Designing an antibody Fv against a DUF2969 family protein

The target was a DUF2969 family protein, or possibly one domain of it.

Target sequence: MSKKNKAVEVDIIETDRHKGDQVDLEVKVKKKTIGQIQKKPGQNQVSALMSSGKKRQVKSVDEAIQAIIAEYNLHDL

Starting Fv: VH: QVQLVQSGAEVKKPGASVKVSCKASGYTSTNYAINWVRQAPGQGLEWMGEIIMKSGLTYYDEKFQGRVTMTRDTSISTAYMELSRLRSDDTAVYYCAREEYKGGGAFAYWGQGTTVTVSS VL: DIQMTQSPSFLSASVGDRVTITCRASQSVNNLLAWYQQKPEKAPKRLIYKASNLDSGVPSRFSGSGSGTEFTLTISSLQPEDFATYYCQQDYLDPSTFGQGTKLEIK

The predicted pose of the binder on its target:
Amino acid sequence: MSKKNKAVEVDIIETDRHKGDQVDLEVKVKKKTIGQIQKKPGQNQVSALMSSGKKRQVKSVDEAIQAIIAEYNLHDL
Amino acid sequence: QVQLVQSGAEVKKPGASVKVSCKASGYTSTNYAINWVRQAPGQGLEWMGEIIMKSGLTYYDEKFQGRVTMTRDTSISTAYMELSRLRSDDTAVYYCAREEYKGGGAFAYWGQGTTVTVSS
Amino acid sequence: DIQMTQSPSFLSASVGDRVTITCRASQSVNNLLAWYQQKPEKAPKRLIYKASNLDSGVPSRFSGSGSGTEFTLTISSLQPEDFATYYCQQDYLDPSTFGQGTKLEIK
């Protein structure tokens, strides 16, 4: 187990579609979008669109961020 | 050379659990994912889930949620899949598989398979 | 869930024939589709990833094409060692899913 993950600094940016109960976020590393997070109003699940193009359904925004980072590390390193 | 070597065949009774191991050799980092796929006799391939070796994050097919647990021990480069409350229709060959390091998507390397037989 | 439907389920062909196997997804999987060959009593072997990329060590007679919902695997000149079952797989959306398989028999 590493003490610190030194490789990835991420920014979470709201898009124009992020309003009210609609979640729409971009995840960026060094100004490059590595994924998107979306949740439609009335839905319990959160959609993570990852840098590989793969899409995962998860239970929270935090889990979506984790999935996007994990996928970025697997394929973009 | 990446190789995935799985534990040996298992015979179980309904209601029991089975834990299959998958050891990676030729390995140089923990930065990969292990997927588990099963194949019932004469049938096609069925994805069960995946574990990210570095973080331990897991993603399961809903049909196995509550019965499957995927774990890993990075110090010995080994992934585990445990399936509980076994039924006769869980009789299958269980494969571990991983993506190629820079390939993205799909499974470049496969274990030899572990036959699990569930019979009364 | 994304359903993957292969066509045909069974195919009988002669050595030297051109063989085409089709895989249809119930919704778009972009290009995140792979093809596998499986021989009896063996683990699957990846042939194609990301719809059209040939895996290393796979003979050039194999090729893949398509995107979105329709994909093909082509064997340009069938060889005796190509007798096997072929599967497509989408790895775009969990759960990852496979086609039902195409059993290729040599006449």

The site took in a basic strand (G53, K54, K55, R56 and Q57), a helical stretch around Q66 to N73, and the tail from L74 to L77. Target residues have no prefix here, while H: and L: mark the binder's heavy and light chains, each numbered sequentially. All structures and binding outcomes were computed, and none was measured.

In the starting model, H:E50, L:D91 and L:D94 formed salt bridges with the strand, while H:Y59, L:L32, L:Y92 and L:L93 lay against it. H:L57 rested on Q66, H:N31 met N73 and L74, and H:E99 hydrogen-bonded to H75.

1. The H:T30L variant was predicted to bind worse than the starting design and was dropped. Neither threonine nor leucine at this CDR-H1 position made a lasting contact with the target, so the contacts do not explain the loss.

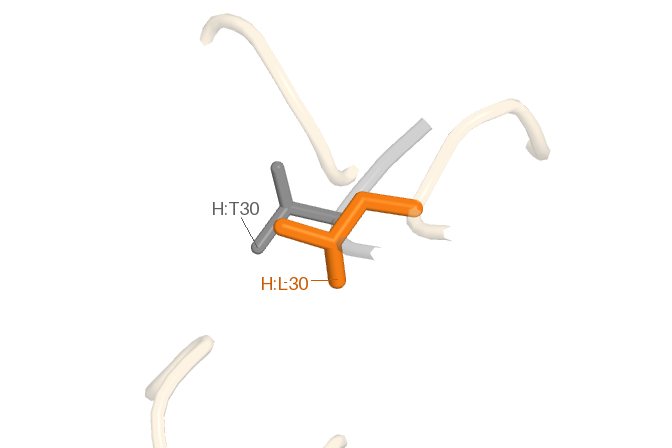
H:T30L, with the old side chain gray and the new one orange; target residues, blue in these close-ups, are too distant to appear here. In every panel, a dashed line is a polar contact in that particular model; some don't hold up in repeat predictions, and the text doesn't count them.

2. For H:G104H, the computed binding improved on the starting design, and the change was kept. Neither residue at this CDR-H3 position held on to the target, and elsewhere H:E50 lost its salt bridge to K54. Replacing a flexible glycine may have restricted the loop usefully, but no new contact accounts for the gain.

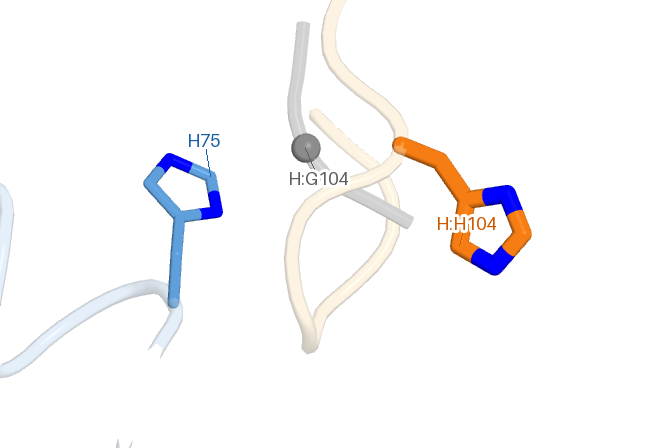
H:G104H, shown with target H75.

3. Introduced into the best design so far, H:K54N left the predicted affinity about the same and was not kept. The CDR-H2 lysine had only grazed target N5, and the shorter, neutral asparagine made no stable contact. There was apparently little to lose there.

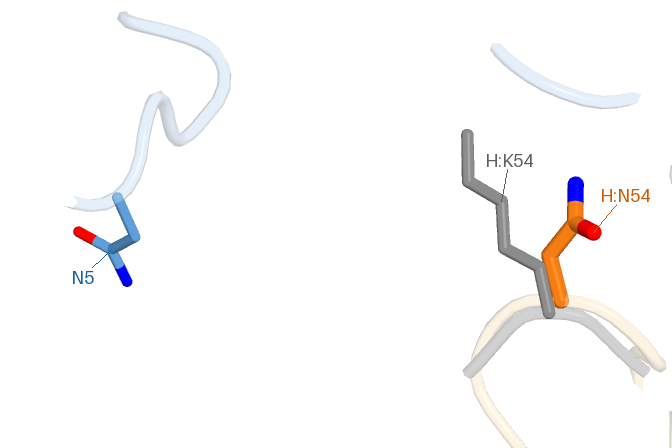
H:K54N, shown with target N5.

4. The variant with H:K102S, H:G103K, H:H104G and L:D94T was predicted to bind about as well as the best design so far and was not adopted. In CDR-L3, threonine gave up the aspartate's salt bridges to K54 and R56, instead pairing its backbone with K55 and meeting R56 through packing and a hydrogen bond. In CDR-H3, H:S102 replaced the lysine's faint tail contacts with hydrogen bonds to D76, H:K103 lost the glycine's backbone bond to H75, and H:G104 stayed out of contact.

The pose shifted, with H:V2 reaching L77, H:N31 bonding to H75 instead of N73, and L:L32 leaving K54. Gains on the tail may have offset losses on the strand.

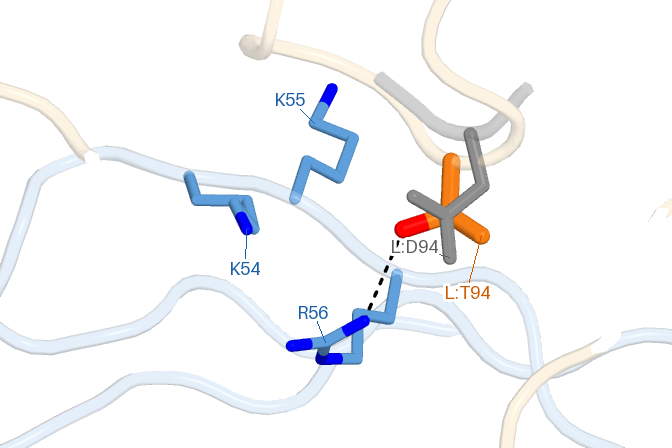
L:D94T, shown with target K54, K55 and R56.

5. For H:N31Y, H:K54Q, L:Y92W and L:L93D together, computed binding was far weaker than in the best design so far. No reliable pose emerged, so the new contacts are unknown. Previously, H:N31 had bonded to the N73 backbone and touched L74, while L:Y92 and L:L93 had lain against K55. Larger rings may have fitted poorly, and an aspartate, despite its complementary charge, cannot cover a lysine's hydrocarbon stem as leucine does. No single change can be blamed.

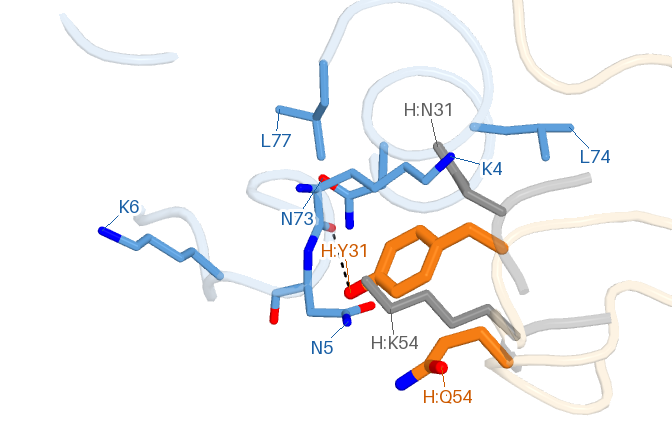
H:N31Y and H:K54Q, shown with target K4, N5, K6, N73, L74 and L77.

6. Introduced together, H:N31V, H:I52N, H:Y59D and H:K102H sharply reduced the predicted affinity, and the complex could not be modelled with confidence. The set removed the H:N31 amide that had bonded to N73 and the H:Y59 ring that had lain on R56. H:I52 and H:K102 had only brushed the tail, so the other two changes are the likelier suspects, though this variant did not separate them.

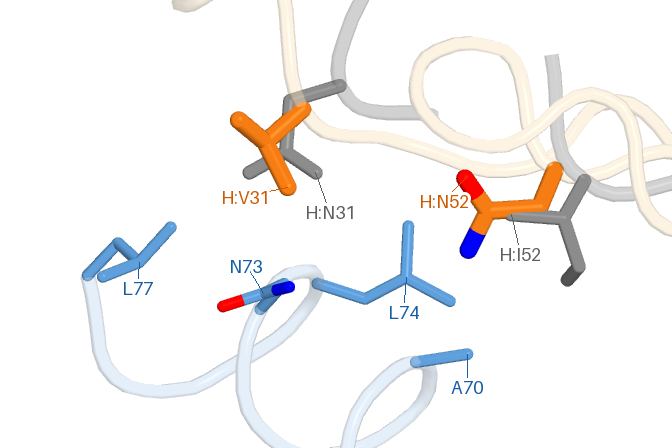
H:N31V and H:I52N, shown with target A70, N73, L74 and L77.

7. The variant with H:Y59G, H:Y101G, L:Y92K and L:L93V was predicted to bind far worse. The glycines gave up the packing of H:Y59 against R56 and the hydrogen bond from H:Y101 to the L77 backbone. L:K92 kept the backbone bond to K55, which needs no particular side chain, but lost the ring's packing on G53 and K55, and the shorter L:V93 hardly reached K55. The binder shifted, gaining CDR-H1 contacts with H75 and I69 while H:L57 left Q66. These gains apparently could not repay the loss of so much packing.

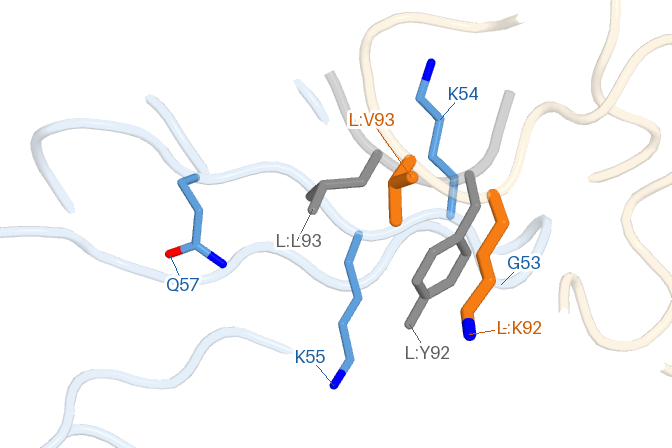
L:Y92K and L:L93V, shown with target G53, K54, K55 and Q57.

8. For L:D94T alone, computed binding was much weaker than in the best design so far. The salt bridges to K54 and R56 gave way to a backbone bond with K55 and a hydrogen bond to R56, and L:L93 picked up Q57. A neutral hydroxyl seems a poor substitute for a carboxylate shared between two positive side chains. This suggests that the accompanying changes in variant 4 had masked a real cost.

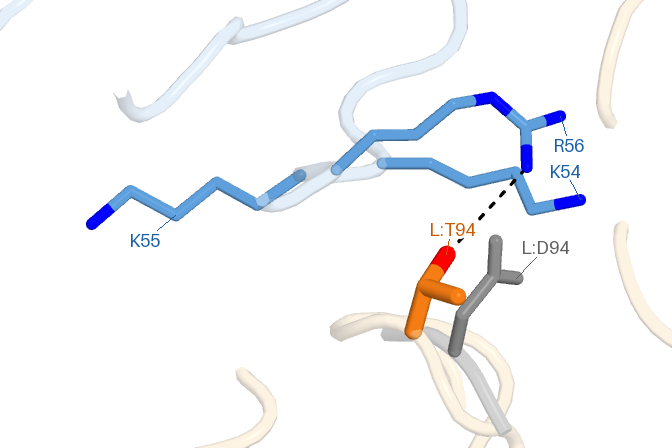
L:D94T, shown with K54, K55 and R56 of the target.

9. Introduced together, H:E50Q, H:K102S, L:L93Q and L:D94N severely compromised the predicted affinity. Two acids became amides and lost their salt bridges, although H:Q50 still hydrogen-bonded to R56, and L:N94 lay against R56 and bonded to the Q57 backbone. L:Q93 only skimmed the strand where leucine had packed, and H:S102 grazed H75. A new bridge from H:E99 to K54 did not rescue the variant, plausibly because R56 had lost both its acidic partners.

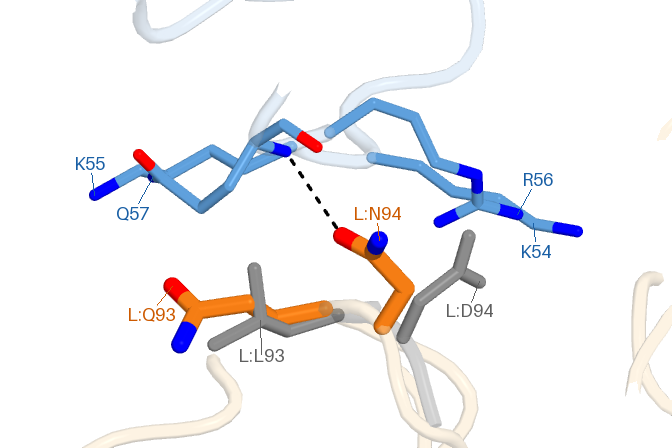
L:D94N and L:L93Q, shown with target K54, K55, R56 and Q57.

10. The H:Y59L variant was predicted to bind far worse and yielded no trustworthy pose. The CDR-H2 tyrosine had packed against R56. An aromatic ring offers a broad, electron-rich face to arginine's flat, charged end, which branched leucine cannot do. Hydrophobicity alone therefore seems insufficient here.

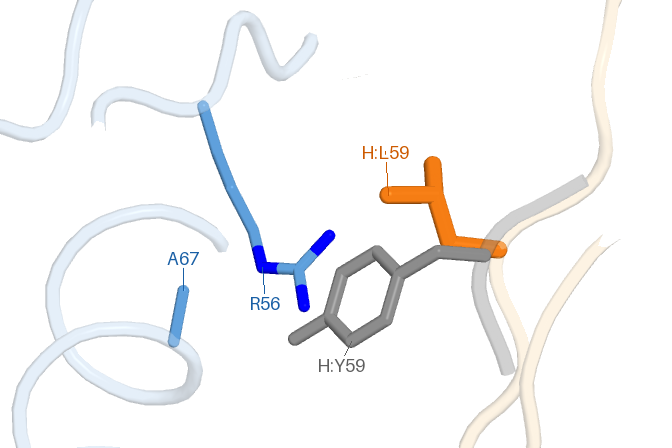
H:Y59L laid onto the earlier design's pose, shown with target R56 and A67.

11. For H:L57S, computed binding fell far below that of the best design so far. The CDR-H2 leucine had rested against Q66 on the helix, whereas serine made no lasting contact. Even a polar residue like glutamine has methylene groups to pack against, and serine was probably too short and polar to cover them.

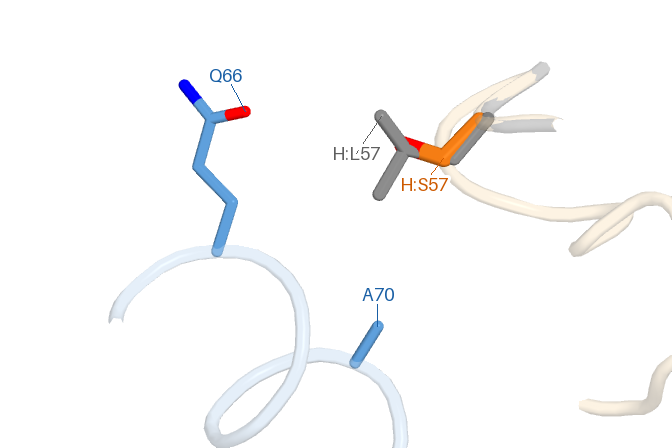
H:L57S, shown with target Q66 and A70.

12. Introduced together, H:Y59F, L:L32D, L:Y92F and L:L93V gave a much lower predicted affinity and no dependable pose. All four original residues had packed along the strand from G53 to R56. The set removed two hydroxyls, shortened a side chain lying on K55, and put a charge where L:L32 of CDR-L1 had covered G53 and K54. Keeping both rings was not enough, but the cost of either phenylalanine alone remains unknown.

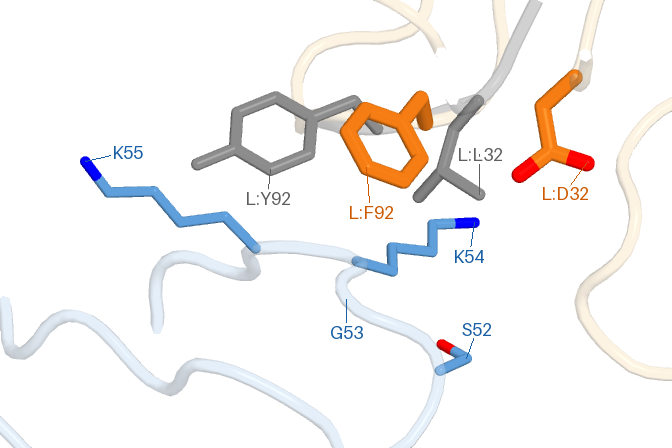
L:Y92F and L:L32D, shown with target S52, G53, K54 and K55.

13. The variant with H:N31Q, H:Y59P, H:G103L and L:D94N was expected to bind far worse. H:Q31 touched N73 without the former hydrogen bond, H:L103 lost the backbone bond to H75, proline did not pack on R56, and L:N94 traded its salt bridges for packing and a bond to the Q57 backbone. H:L57 moved from Q66 to E63, and H:H104 gained contact with S52 and H75. Stripping both a ring and a charge from R56 probably contributed to the drop.

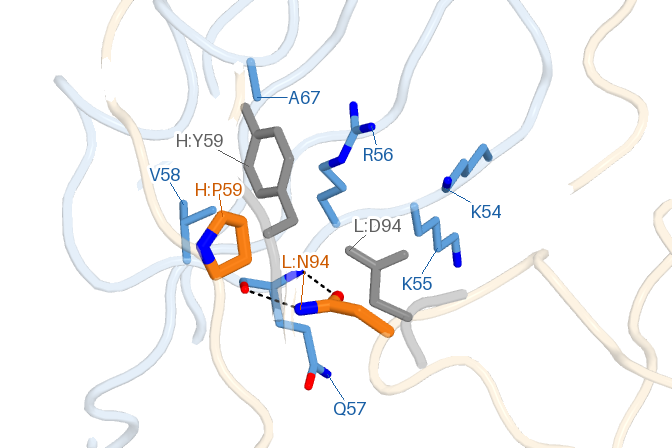
L:D94N and H:Y59P, shown with target K54 through V58 and A67.

14. For H:E100N, computed binding improved on the best design so far, and the change was carried forward with H:G104H. The CDR-H3 glutamate had only brushed H75, the asparagine made no steady contact, and H:N31 lost its hold on N73 and L74. The contacts do not explain the gain, although less negative charge may have suited a target segment containing E71 and D76.

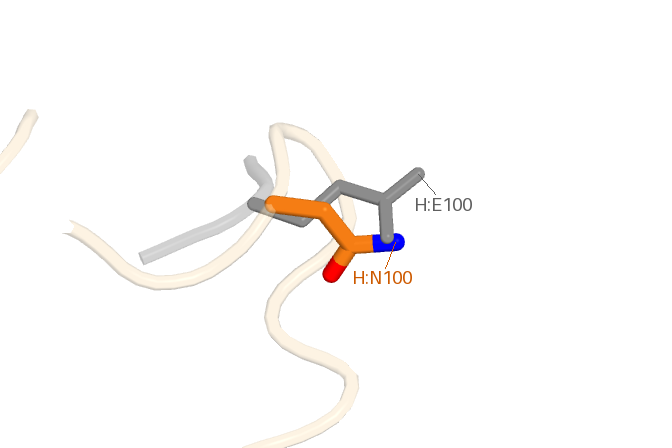
H:E100N, with no target residue near enough to draw.

15. Introduced together, H:K54N, H:S55A, H:G56D and L:D91L improved the predicted affinity, and all four were kept. The three CDR-H2 positions had no stable target contact before or after. L:L91 merely grazed K54, where the aspartate had formed a salt bridge, so that bridge was dispensable in this setting. H:E99 also ceased to sit close to the like-charged E71. Relief of that repulsion may have helped, but no one change can take the credit.

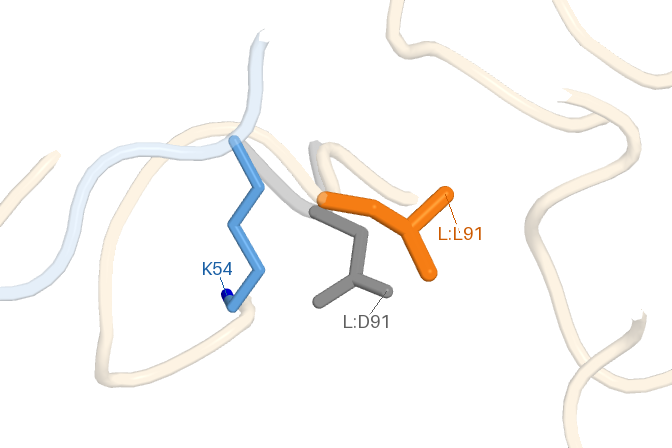
L:D91L, shown with target K54.

16. The variant with H:I52V, H:K102S, L:L91D and L:D94T was predicted to bind far worse than the best design so far. The heavy-chain changes removed only faint contacts with L74 and Y72. In a shifted pose, the restored L:D91 bridged to K54 and R56 and H:E99 bridged to K54, while L:T94 lost both bridges and simply lay against R56. Salt bridges from other positions apparently could not stand in for those of L:D94.

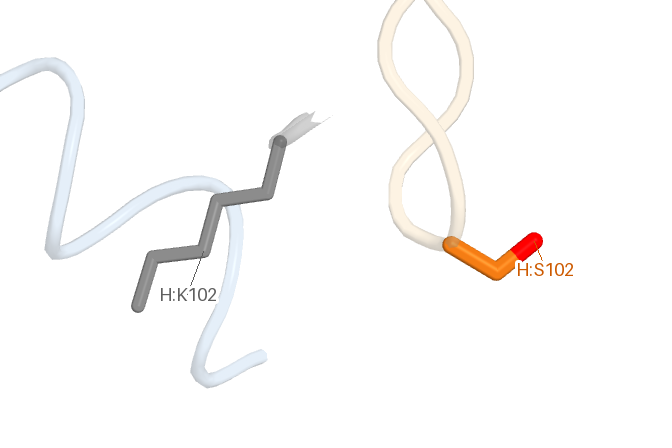
H:K102S, with the old binder laid onto the new pose and no target residue near enough to draw.

17. For H:Y27N, computed binding was essentially unchanged from the best design so far, and the change was not kept. The CDR-H1 asparagine packed against L77, whereas tyrosine had made no steady contact. A small polar side chain may simply gain little from touching a terminal leucine.

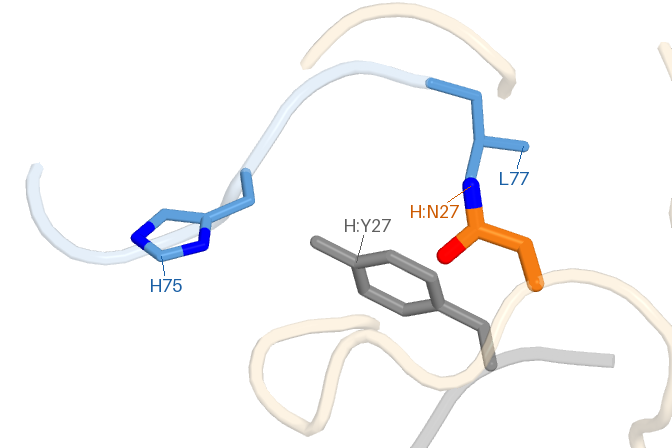
H:Y27N, shown with target H75 and L77.

The best design overall was variant 15, which carried H:K54N, H:S55A, H:G56D, H:E100N, H:G104H and L:D91L. It had a confidently modelled interface and was predicted to bind far better than the start.

Final Fv: VH: QVQLVQSGAEVKKPGASVKVSCKASGYTSTNYAINWVRQAPGQGLEWMGEIIMNADLTYYDEKFQGRVTMTRDTSISTAYMELSRLRSDDTAVYYCARENYKGHGAFAYWGQGTTVTVSS VL: DIQMTQSPSFLSASVGDRVTITCRASQSVNNLLAWYQQKPEKAPKRLIYKASNLDSGVPSRFSGSGSGTEFTLTISSLQPEDFATYYCQQLYLDPSTFGQGTKLEIK

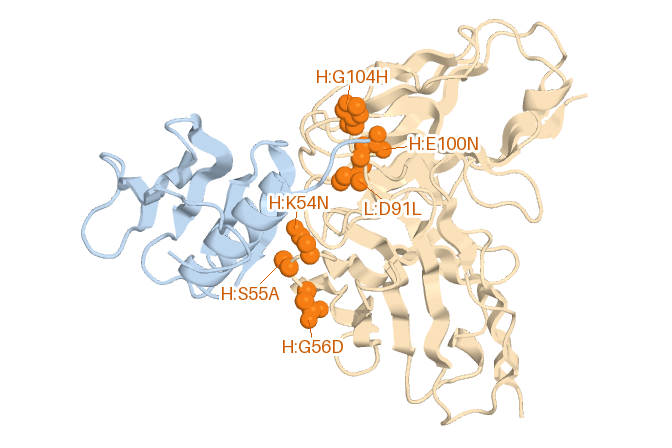
The whole final complex, with the target pale blue, the binder pale orange and the side chains that differ from the start as orange spheres.

The predictions favor a binder that meets the basic strand with well-placed acids and close packing while also resting on the helix. Single changes gave the clearest support for an acid at L:D94 bridging K54 and R56, an aromatic ring at H:Y59 against R56, and a sizeable hydrophobic side chain at H:L57 on Q66. The final model also kept the H:E50 bridge to R56 and the packing of L:L32, L:Y92 and L:L93 along G53 to K55, though those positions were only changed in groups. The tail was held by H:N31 at H75, H:Y101 at D76, and H:V2, H:R98 and H:Y109 around L77.

The predictions argue against neutralizing L:D94, removing the H:Y59 ring, making H:L57 small and polar, or assuming that any salt bridge to the strand will do. They favor keeping that core and varying its surroundings, where replacing a glycine and removing an acid in CDR-H3 each improved computed binding without adding a steady contact.